The target is an MBL fold metallo-hydrolase from an Acidobacteriota bacterium: MIVTGDIFNSTSYPLIDVRAGGSVRGEIAALNNILDKTVSWRQEGGTMIIPGHGRLSNEWEVTEYRDMMVIIRDRVQAMMSKGATLQQVLAAKVSADYDARFGSNSGPWTTAMFIEAVYTSLKE

The starting binder is a 122-residue nanobody: QVQLVESGGGLVQPGGSLRLSCAASGFTSSLYPMGWYRQAPGKQRELVARFASPVVTTYADSVKGRFTISGDNAKNTVYLQMNSLKPEDTAVYYCNAIPFLGRSPSDVEQYWGQGTQVTVSS

Folding the sequences together gives this model.
């Protein structure tokens, strides 16, 4: 059984609490670890990933989520390598192609808060 | 226990200004994001502004350009500068905090103040 509740959410960006030691790199590493465990299950004719409270997901949903995180990390990092500030990264809408599925403008964990956490954790 | 205490409400004429303050006590870690909601008689409580950091703020469309939220990260304090006030801004304004301490997304705890009345009237 793979427990993914804090790491993977099918309808929101992950909570990355930088003040508590969270990072975008840590999130991607955790997703990769989940996927490594599902590879052995795939050889038996398919994989179902069951989060801790019965939300059903399959391996490709977790793969898509991990790939999204890698893409967003790389977009932010590329801008930072060119000297972009957090304000510039936010204005560039680097997650726009995922925001309909995972973003929020009014909830407790907004898209802007998520992008700030990505940026901050990369700035180390 | 965490207490949020609002101040700065009152009666003001249209076009006037008020500055709301919210200070937290009983907690030593960051309470951000913090913000303001309002509730007019017969209406649902609505978000006015939220402060997560100096760069990450959110405003309701109805207050953009007129209200400014700011915070003091060291003091768990959030401020709302309200300019060009209109009668439709009349409401009870509530301070809110949703700290992401710990790792349980299903247990996101919200803290609310008692509210401060803002009345915009001729």

The site combines a helical patch around target Leu86, Met113 and Glu116 with loops bearing Leu15, Asp17, Arg19, Pro108 and Trp109. Of the nanobody's binding loops, CDR1 starts against target Arg19 and Met113, CDR2 mainly against the helices, and CDR3 around Pro108 and Trp109. Numbering runs sequentially along each chain and follows no antibody scheme. All structures and binding effects described here are computed predictions, not measurements.

Problem: Does Val55Leu, in CDR2, leave binding intact?

Solution: Yes, and it is predicted to improve it. Leucine rests against target Leu86 and Gln87 as valine did, and its longer reach may fit this helix better. The backbone of binder Ser104 also gains a hydrogen bond to target Asp6. This mutant becomes the working design.

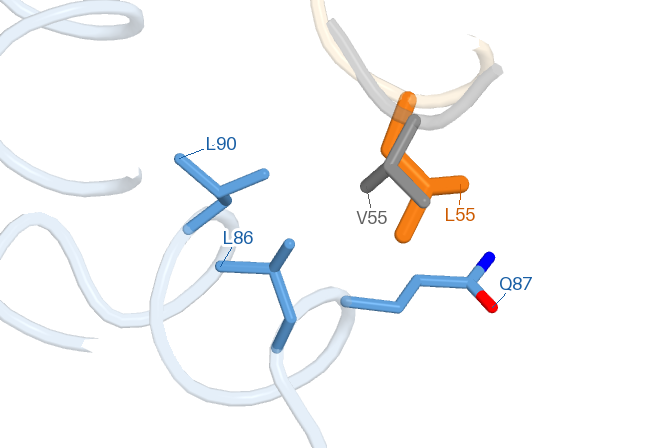
Val55Leu beside target Leu86, Gln87 and Leu90, with the old side chain gray, the new one orange and target residues blue. In every panel, a dashed line is a polar contact in that particular model; the description keeps to bonds found in a majority of the models.

Problem: Does the CDR1 mutant Leu31Tyr retain less affinity than the working design?

Solution: Yes, it is predicted to retain less. Leucine had no stable partner, while tyrosine lies against target Arg19. Other contacts form too, but binder Ser30 loses its packing on that arginine, binder Tyr32 its backbone hydrogen bond to it, and binder Phe100 its contact with target Pro108. The ring seems to displace more than it adds, so leucine stays.

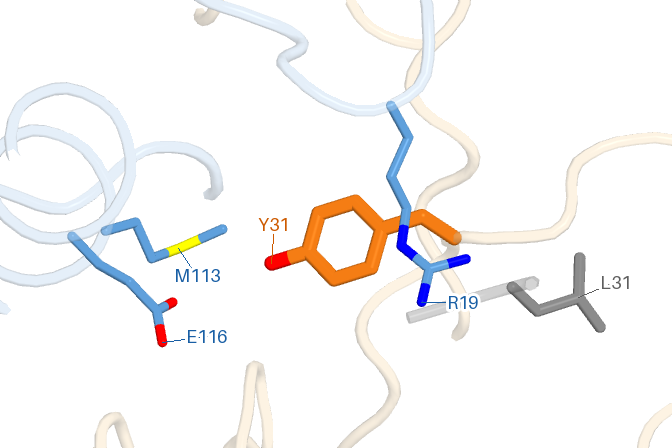
Leu31Tyr near target Arg19, Met113 and Glu116, with the old binder laid onto the new pose.

Problem: Is this binder improved by Pro33Thr, in CDR1?

Solution: It appears not; modelled binding worsens. Both residues touch target Met113, but binder Ser30 and Tyr32 let go of target Arg19, while contacts form with target Leu15 and Asp17. Removing proline's backbone constraint may shift the loop unfavorably in this setting. The mutant is set aside.

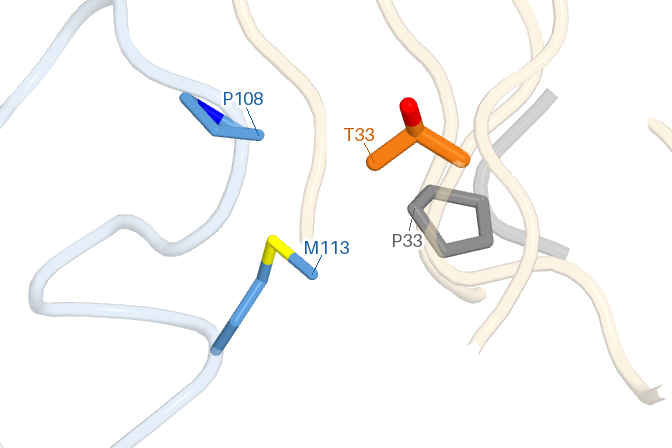
Pro33Thr beside target Pro108 and Met113.

Problem: Would Ala52Met/Leu101Tyr/Gly102Gln tighten or loosen the grip on the target?

Solution: Loosen it, by prediction. Previously, CDR2's Ala52 touched target Met113, and the backbones of CDR3's Leu101 and Gly102 hydrogen-bonded to target Asp17. The mutant cannot be placed reliably, and no single mutation can be blamed. All three are dropped.

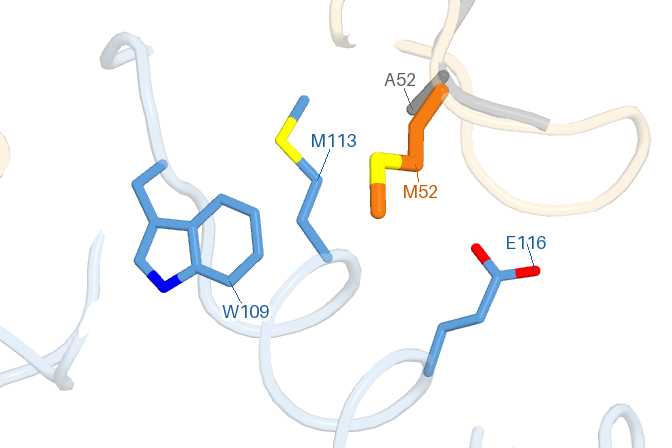
Ala52Met beside target Trp109, Met113 and Glu116.

Problem: Does binding survive Arg50Trp, in CDR2, intact?

Solution: No, it is predicted to weaken sharply. Arginine donates hydrogen bonds to the backbone of target Ser106 and Gly107, which a rigid, bulky indole probably cannot reproduce. No dependable bound arrangement emerges, and arginine stays.

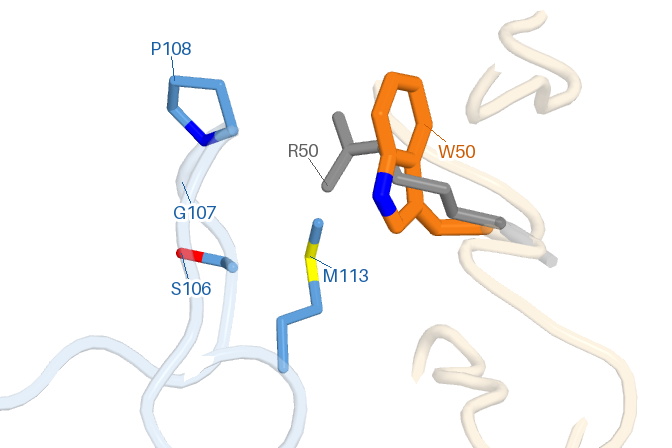
Arg50Trp laid onto the earlier pose, near target Ser106, Gly107, Pro108 and Met113.

Problem: Tighter or looser binding after Leu101Glu, in CDR3?

Solution: Far looser, as computed. Leucine's backbone hydrogen-bonds to target Asp17, so glutamate would bring one negative charge close to another. Repulsion is plausible, although the mutant's position is too uncertain to confirm it. Leucine is kept.

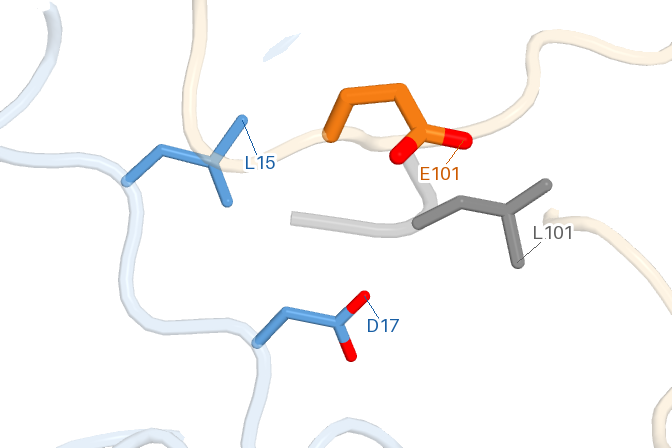
Leu101Glu laid onto the earlier pose, near target Leu15 and Asp17.

Problem: Does Ala52Tyr, in CDR2, leave binding intact?

Solution: Yes, and predicted binding improves. Alanine reached only target Met113, whereas tyrosine spans Trp109, Met113 and Glu116, suggesting that its broad ring fills unused space. Among other shifts, binder Val56 reaches target Leu90, and binder Phe100 leaves target Pro108 and Met113. Tyr52 joins the working design.

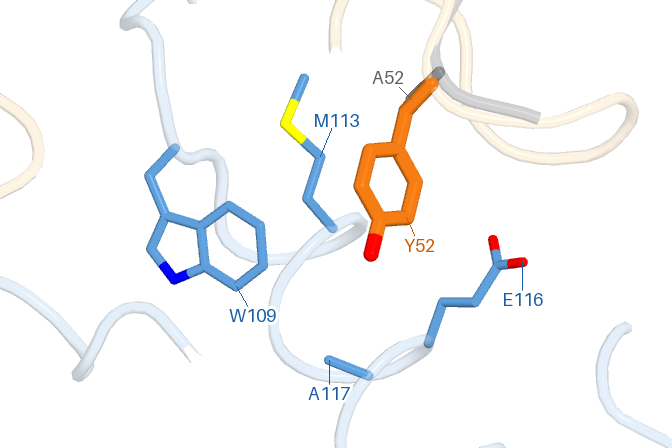
Ala52Tyr among target Trp109, Met113, Glu116 and Ala117.

Problem: Does the CDR3 mutant Arg103Gly retain less affinity than the working design?

Solution: No, its expected affinity is about the same. Arginine only grazes target Asp6, and glycine grazes Asp6 and Leu15, so the long, charged side chain apparently contributes little. The working design is unchanged.

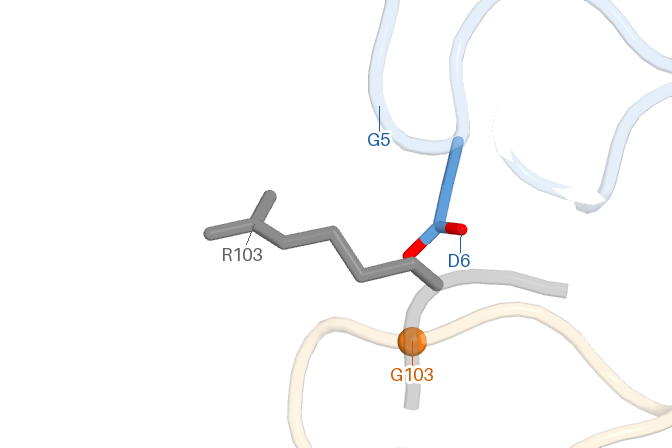
Arg103Gly beside target Gly5 and Asp6.

Problem: Is this binder improved by Pro33Thr/Arg103Gly/Gln110Glu?

Solution: It appears so; computed binding strengthens. Binder Thr33 keeps proline's contact with target Met113, while in CDR3 position 103 remains marginal and position 110 has no lasting contact before or after. The gains lie in CDR1, where Ser30 hydrogen-bonds to target Asp17 and Leu31 settles against target Leu15 and Asp17, though binder Tyr32 leaves target Arg19.

Pro33Thr alone hurt an earlier design and Arg103Gly alone was neutral, so context may matter, and none of the three can take the credit. All are carried forward.

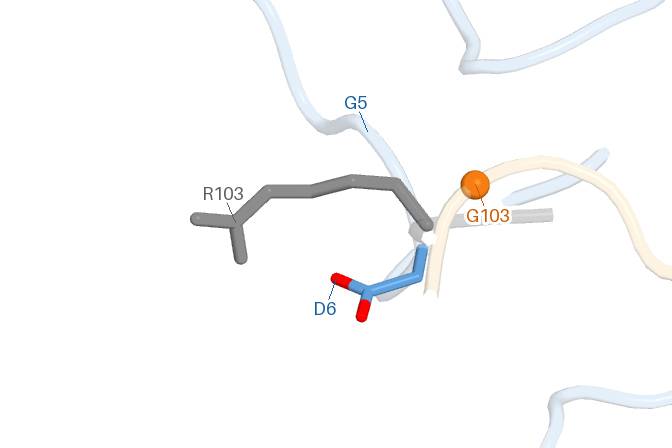
Arg103Gly within the triple mutant, beside target Gly5 and Asp6.

Problem: Would Tyr52Asn/Ser104Tyr/Ser106Asn tighten or loosen the grip?

Solution: Loosen it greatly, according to the prediction. In the working design, Tyr52 covers target Trp109 and Met113, CDR3's Ser104 hydrogen-bonds to target Asn9 and His53, and binder Ser106 skims target Pro108. Losing the ring at 52 or crowding position 104 could each be costly, but there is no trustworthy complex to inspect. The mutant is discarded.

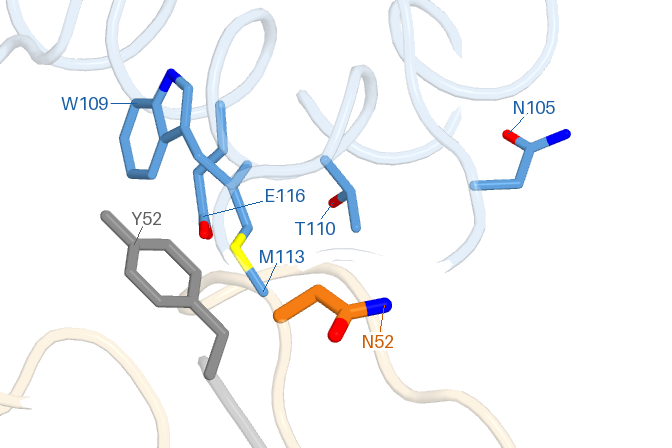
Tyr52Asn laid onto the earlier pose, near target Trp109, Met113 and Glu116.

Problem: Does binding survive Val56Thr, in CDR2, intact?

Solution: No, modelled binding weakens. Valine sits against target Ala112, Met113 and Glu116. Threonine keeps the first two contacts and hydrogen-bonds to the third, but that bond may not repay the cost of taking a hydroxyl out of water and losing a methyl group. Valine stays.

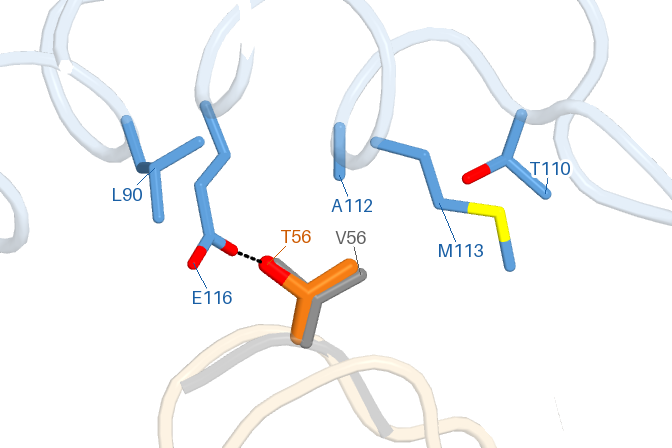
Val56Thr among target Leu90, Ala112, Met113 and Glu116.

Problem: Tighter or looser binding after Tyr32Val, in CDR1?

Solution: Tighter, by prediction. Tyrosine had no consistent contact at this stage, whereas the compact valine nestles against target Trp109. Binder Arg50 regains its hydrogen bonds to the backbone of target Ser106 and Gly107, and binder Val56 again meets target Leu90, although binder Leu31 loses its packing. The smaller residue may let the nanobody seat better, and Val32 enters the working design.

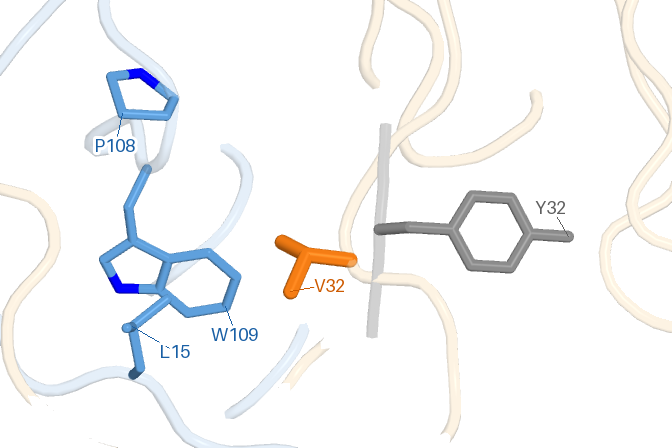
Tyr32Val beside target Leu15, Pro108 and Trp109.

Problem: Does Val32Phe leave binding intact?

Solution: No, it is predicted to impair binding. Phenylalanine loses valine's contact with target Trp109, binder Arg50 loses its bonds to the target backbone, and binder Leu31 resumes its former packing. This largely reverses the previous step, suggesting that tyrosine's drawback was its ring more than its hydroxyl. Valine is retained.

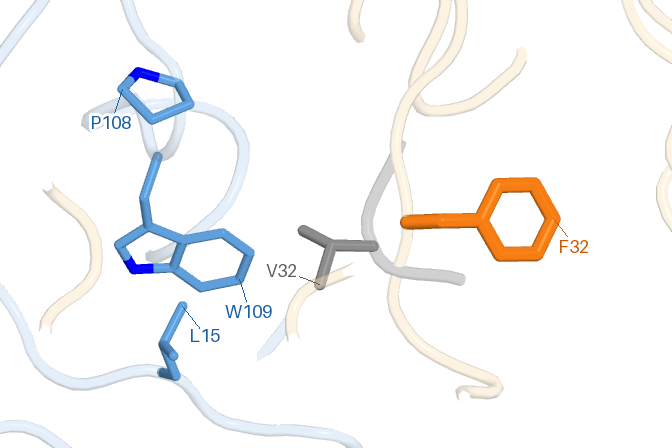
Val32Phe beside target Leu15, Pro108 and Trp109.

Problem: Does the CDR2 mutant Ser53Tyr retain less affinity than the working design?

Solution: Yes, far less is predicted. Serine hydrogen-bonds to target Glu116. Tyrosine carries its hydroxyl much farther out, on a ring that may not fit, and the mutant finds no convincing position on the target. Serine stays.

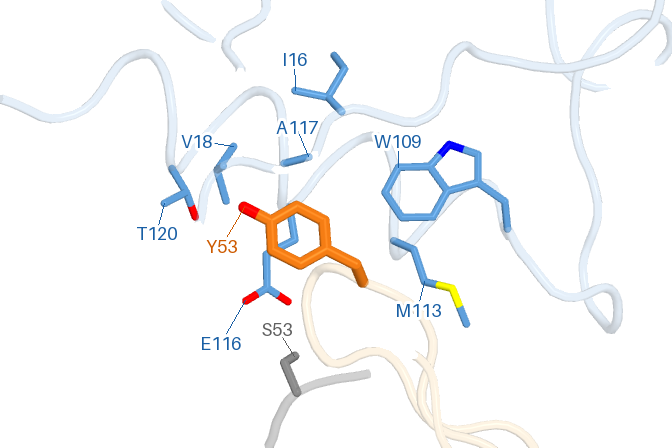
Ser53Tyr laid onto the earlier pose, near target Ile16, Trp109, Met113, Glu116 and Ala117.

Problem: Is this binder improved by Ser30Phe/Tyr52Asp/Gly102Ala?

Solution: It appears not; expected binding is much worse. The mutations remove the Ser30 hydroxyl that bonds to target Asp17, replace Tyr52 with an acid beside target Glu116, and enlarge a glycine that brushes target Asp6. Lost packing and charge repulsion are both plausible, but the complex is uncertain and the effects cannot be separated. None is kept.

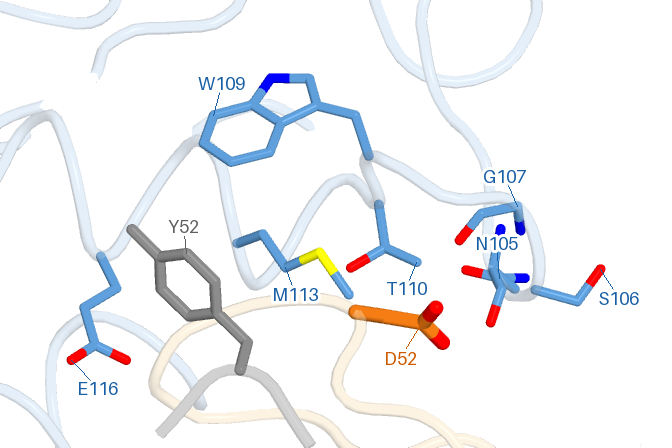
Tyr52Asp laid onto the earlier pose, near target Trp109, Met113 and Glu116.

Problem: Would Tyr52Asn/Ser53Gly/Thr58Tyr, all in CDR2, tighten or loosen the grip?

Solution: Loosen it markedly, as modelled. The binder gives up both the ring lying on target Trp109, Met113 and Glu116 and the serine hydroxyl bonded to that glutamate. It also adds bulk where Thr58 lightly met target Asn105, Ser106 and Thr110. Any of these could contribute, and no reliable placement results. The working design stands.

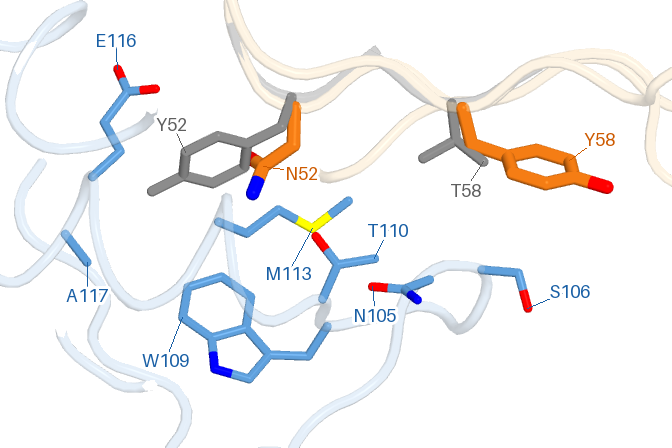
Tyr52Asn/Thr58Tyr laid onto the earlier pose, near target Asn105, Ser106, Trp109, Met113 and Glu116.

Problem: Does binding survive Leu55Phe/Phe100Tyr/Pro105Ile intact?

Solution: No, it is computed to weaken. Binder position 55 keeps target Leu86 but loses Gln87. In CDR3, position 100 keeps target Leu15 and Asp17 but loses Ile16, and position 105 keeps target Trp109 while trading Ser12 and Leu15 for Pro108. Each larger residue gives something up, so the cause may be shared. The mutant is dropped.

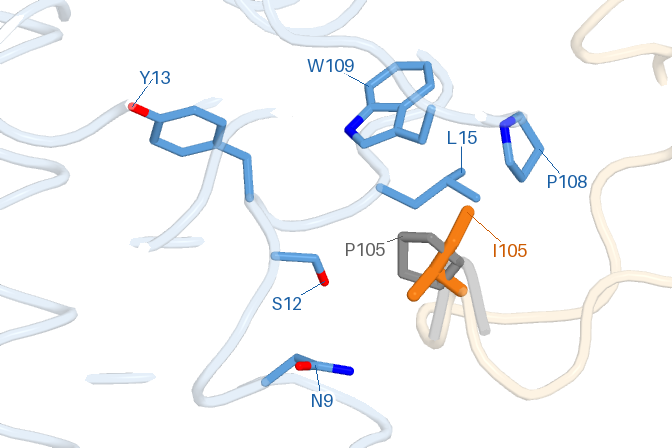
Pro105Ile among target Ser12, Leu15, Pro108 and Trp109.

Problem: Tighter or looser binding after Ser53Asn, in CDR2?

Solution: Much looser, the prediction says. Asparagine could in principle replace serine's hydrogen bond to target Glu116, yet the mutant has no well-defined bound position. Together with the tyrosine result, this suggests that small size and exact geometry matter here as well as polarity. Serine remains.

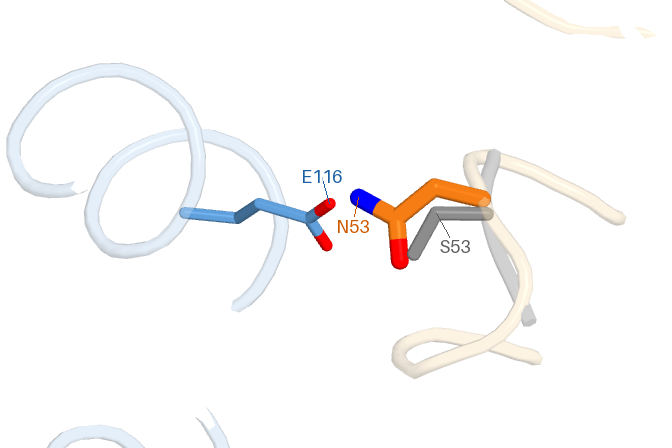
Ser53Asn laid onto the earlier pose, beside target Glu116.

The best design overall carries Tyr32Val/Pro33Thr/Ala52Tyr/Val55Leu/Arg103Gly/Gln110Glu. It is predicted to bind far better than the starting nanobody, through a confidently modelled interface.

Its sequence is: QVQLVESGGGLVQPGGSLRLSCAASGFTSSLVTMGWYRQAPGKQRELVARFYSPLVTTYADSVKGRFTISGDNAKNTVYLQMNSLKPEDTAVYYCNAIPFLGGSPSDVEEYWGQGTQVTVSS

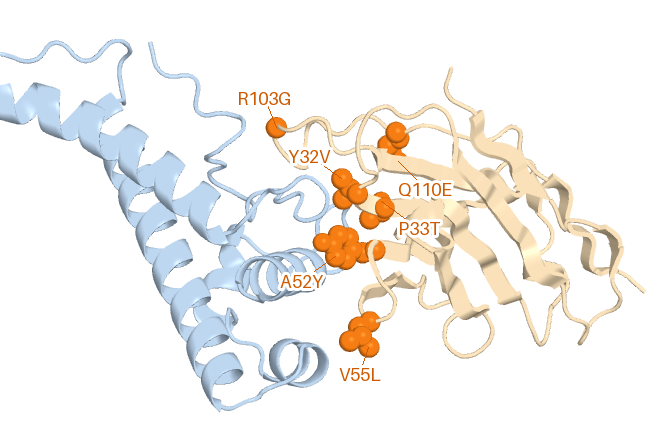
The whole final complex, with the target pale blue, the binder pale orange and side chains that differ from the start as orange spheres.

Against this target, the predictions favor a CDR2 that combines close packing with precise hydrogen bonds. That means tyrosine at 52 across target Trp109, Met113 and Glu116, leucine at 55 against target Leu86 and Gln87, and nonpolar valine at 56 by target Leu90 and Ala112. Alongside them belong arginine at 50, bonding to the backbone of target Ser106 and Gly107, and a small serine at 53, bonding to target Glu116.

In CDR1, they favor a compact hydrophobic residue at 32 against target Trp109. The final model also has binder Ser30 bonded to target Asp17 and binder Thr33 on target Met113. CDR3 covers the target's loops with nonpolar Ile98, Phe100, Pro105 and Val108, and adds hydrogen bonds from Ser104 and the Gly103 backbone, though the individual worth of these contacts is not established.

The predictions argue against aromatic rings at binder positions 31, 32 and 50, larger residues at 53, a polar group at 56, and an acid at 101 near target Asp17. Small polar residues at 52 also look unfavorable, although they appear only in combined mutants. A new contact is best judged by what it displaces across the rest of the interface.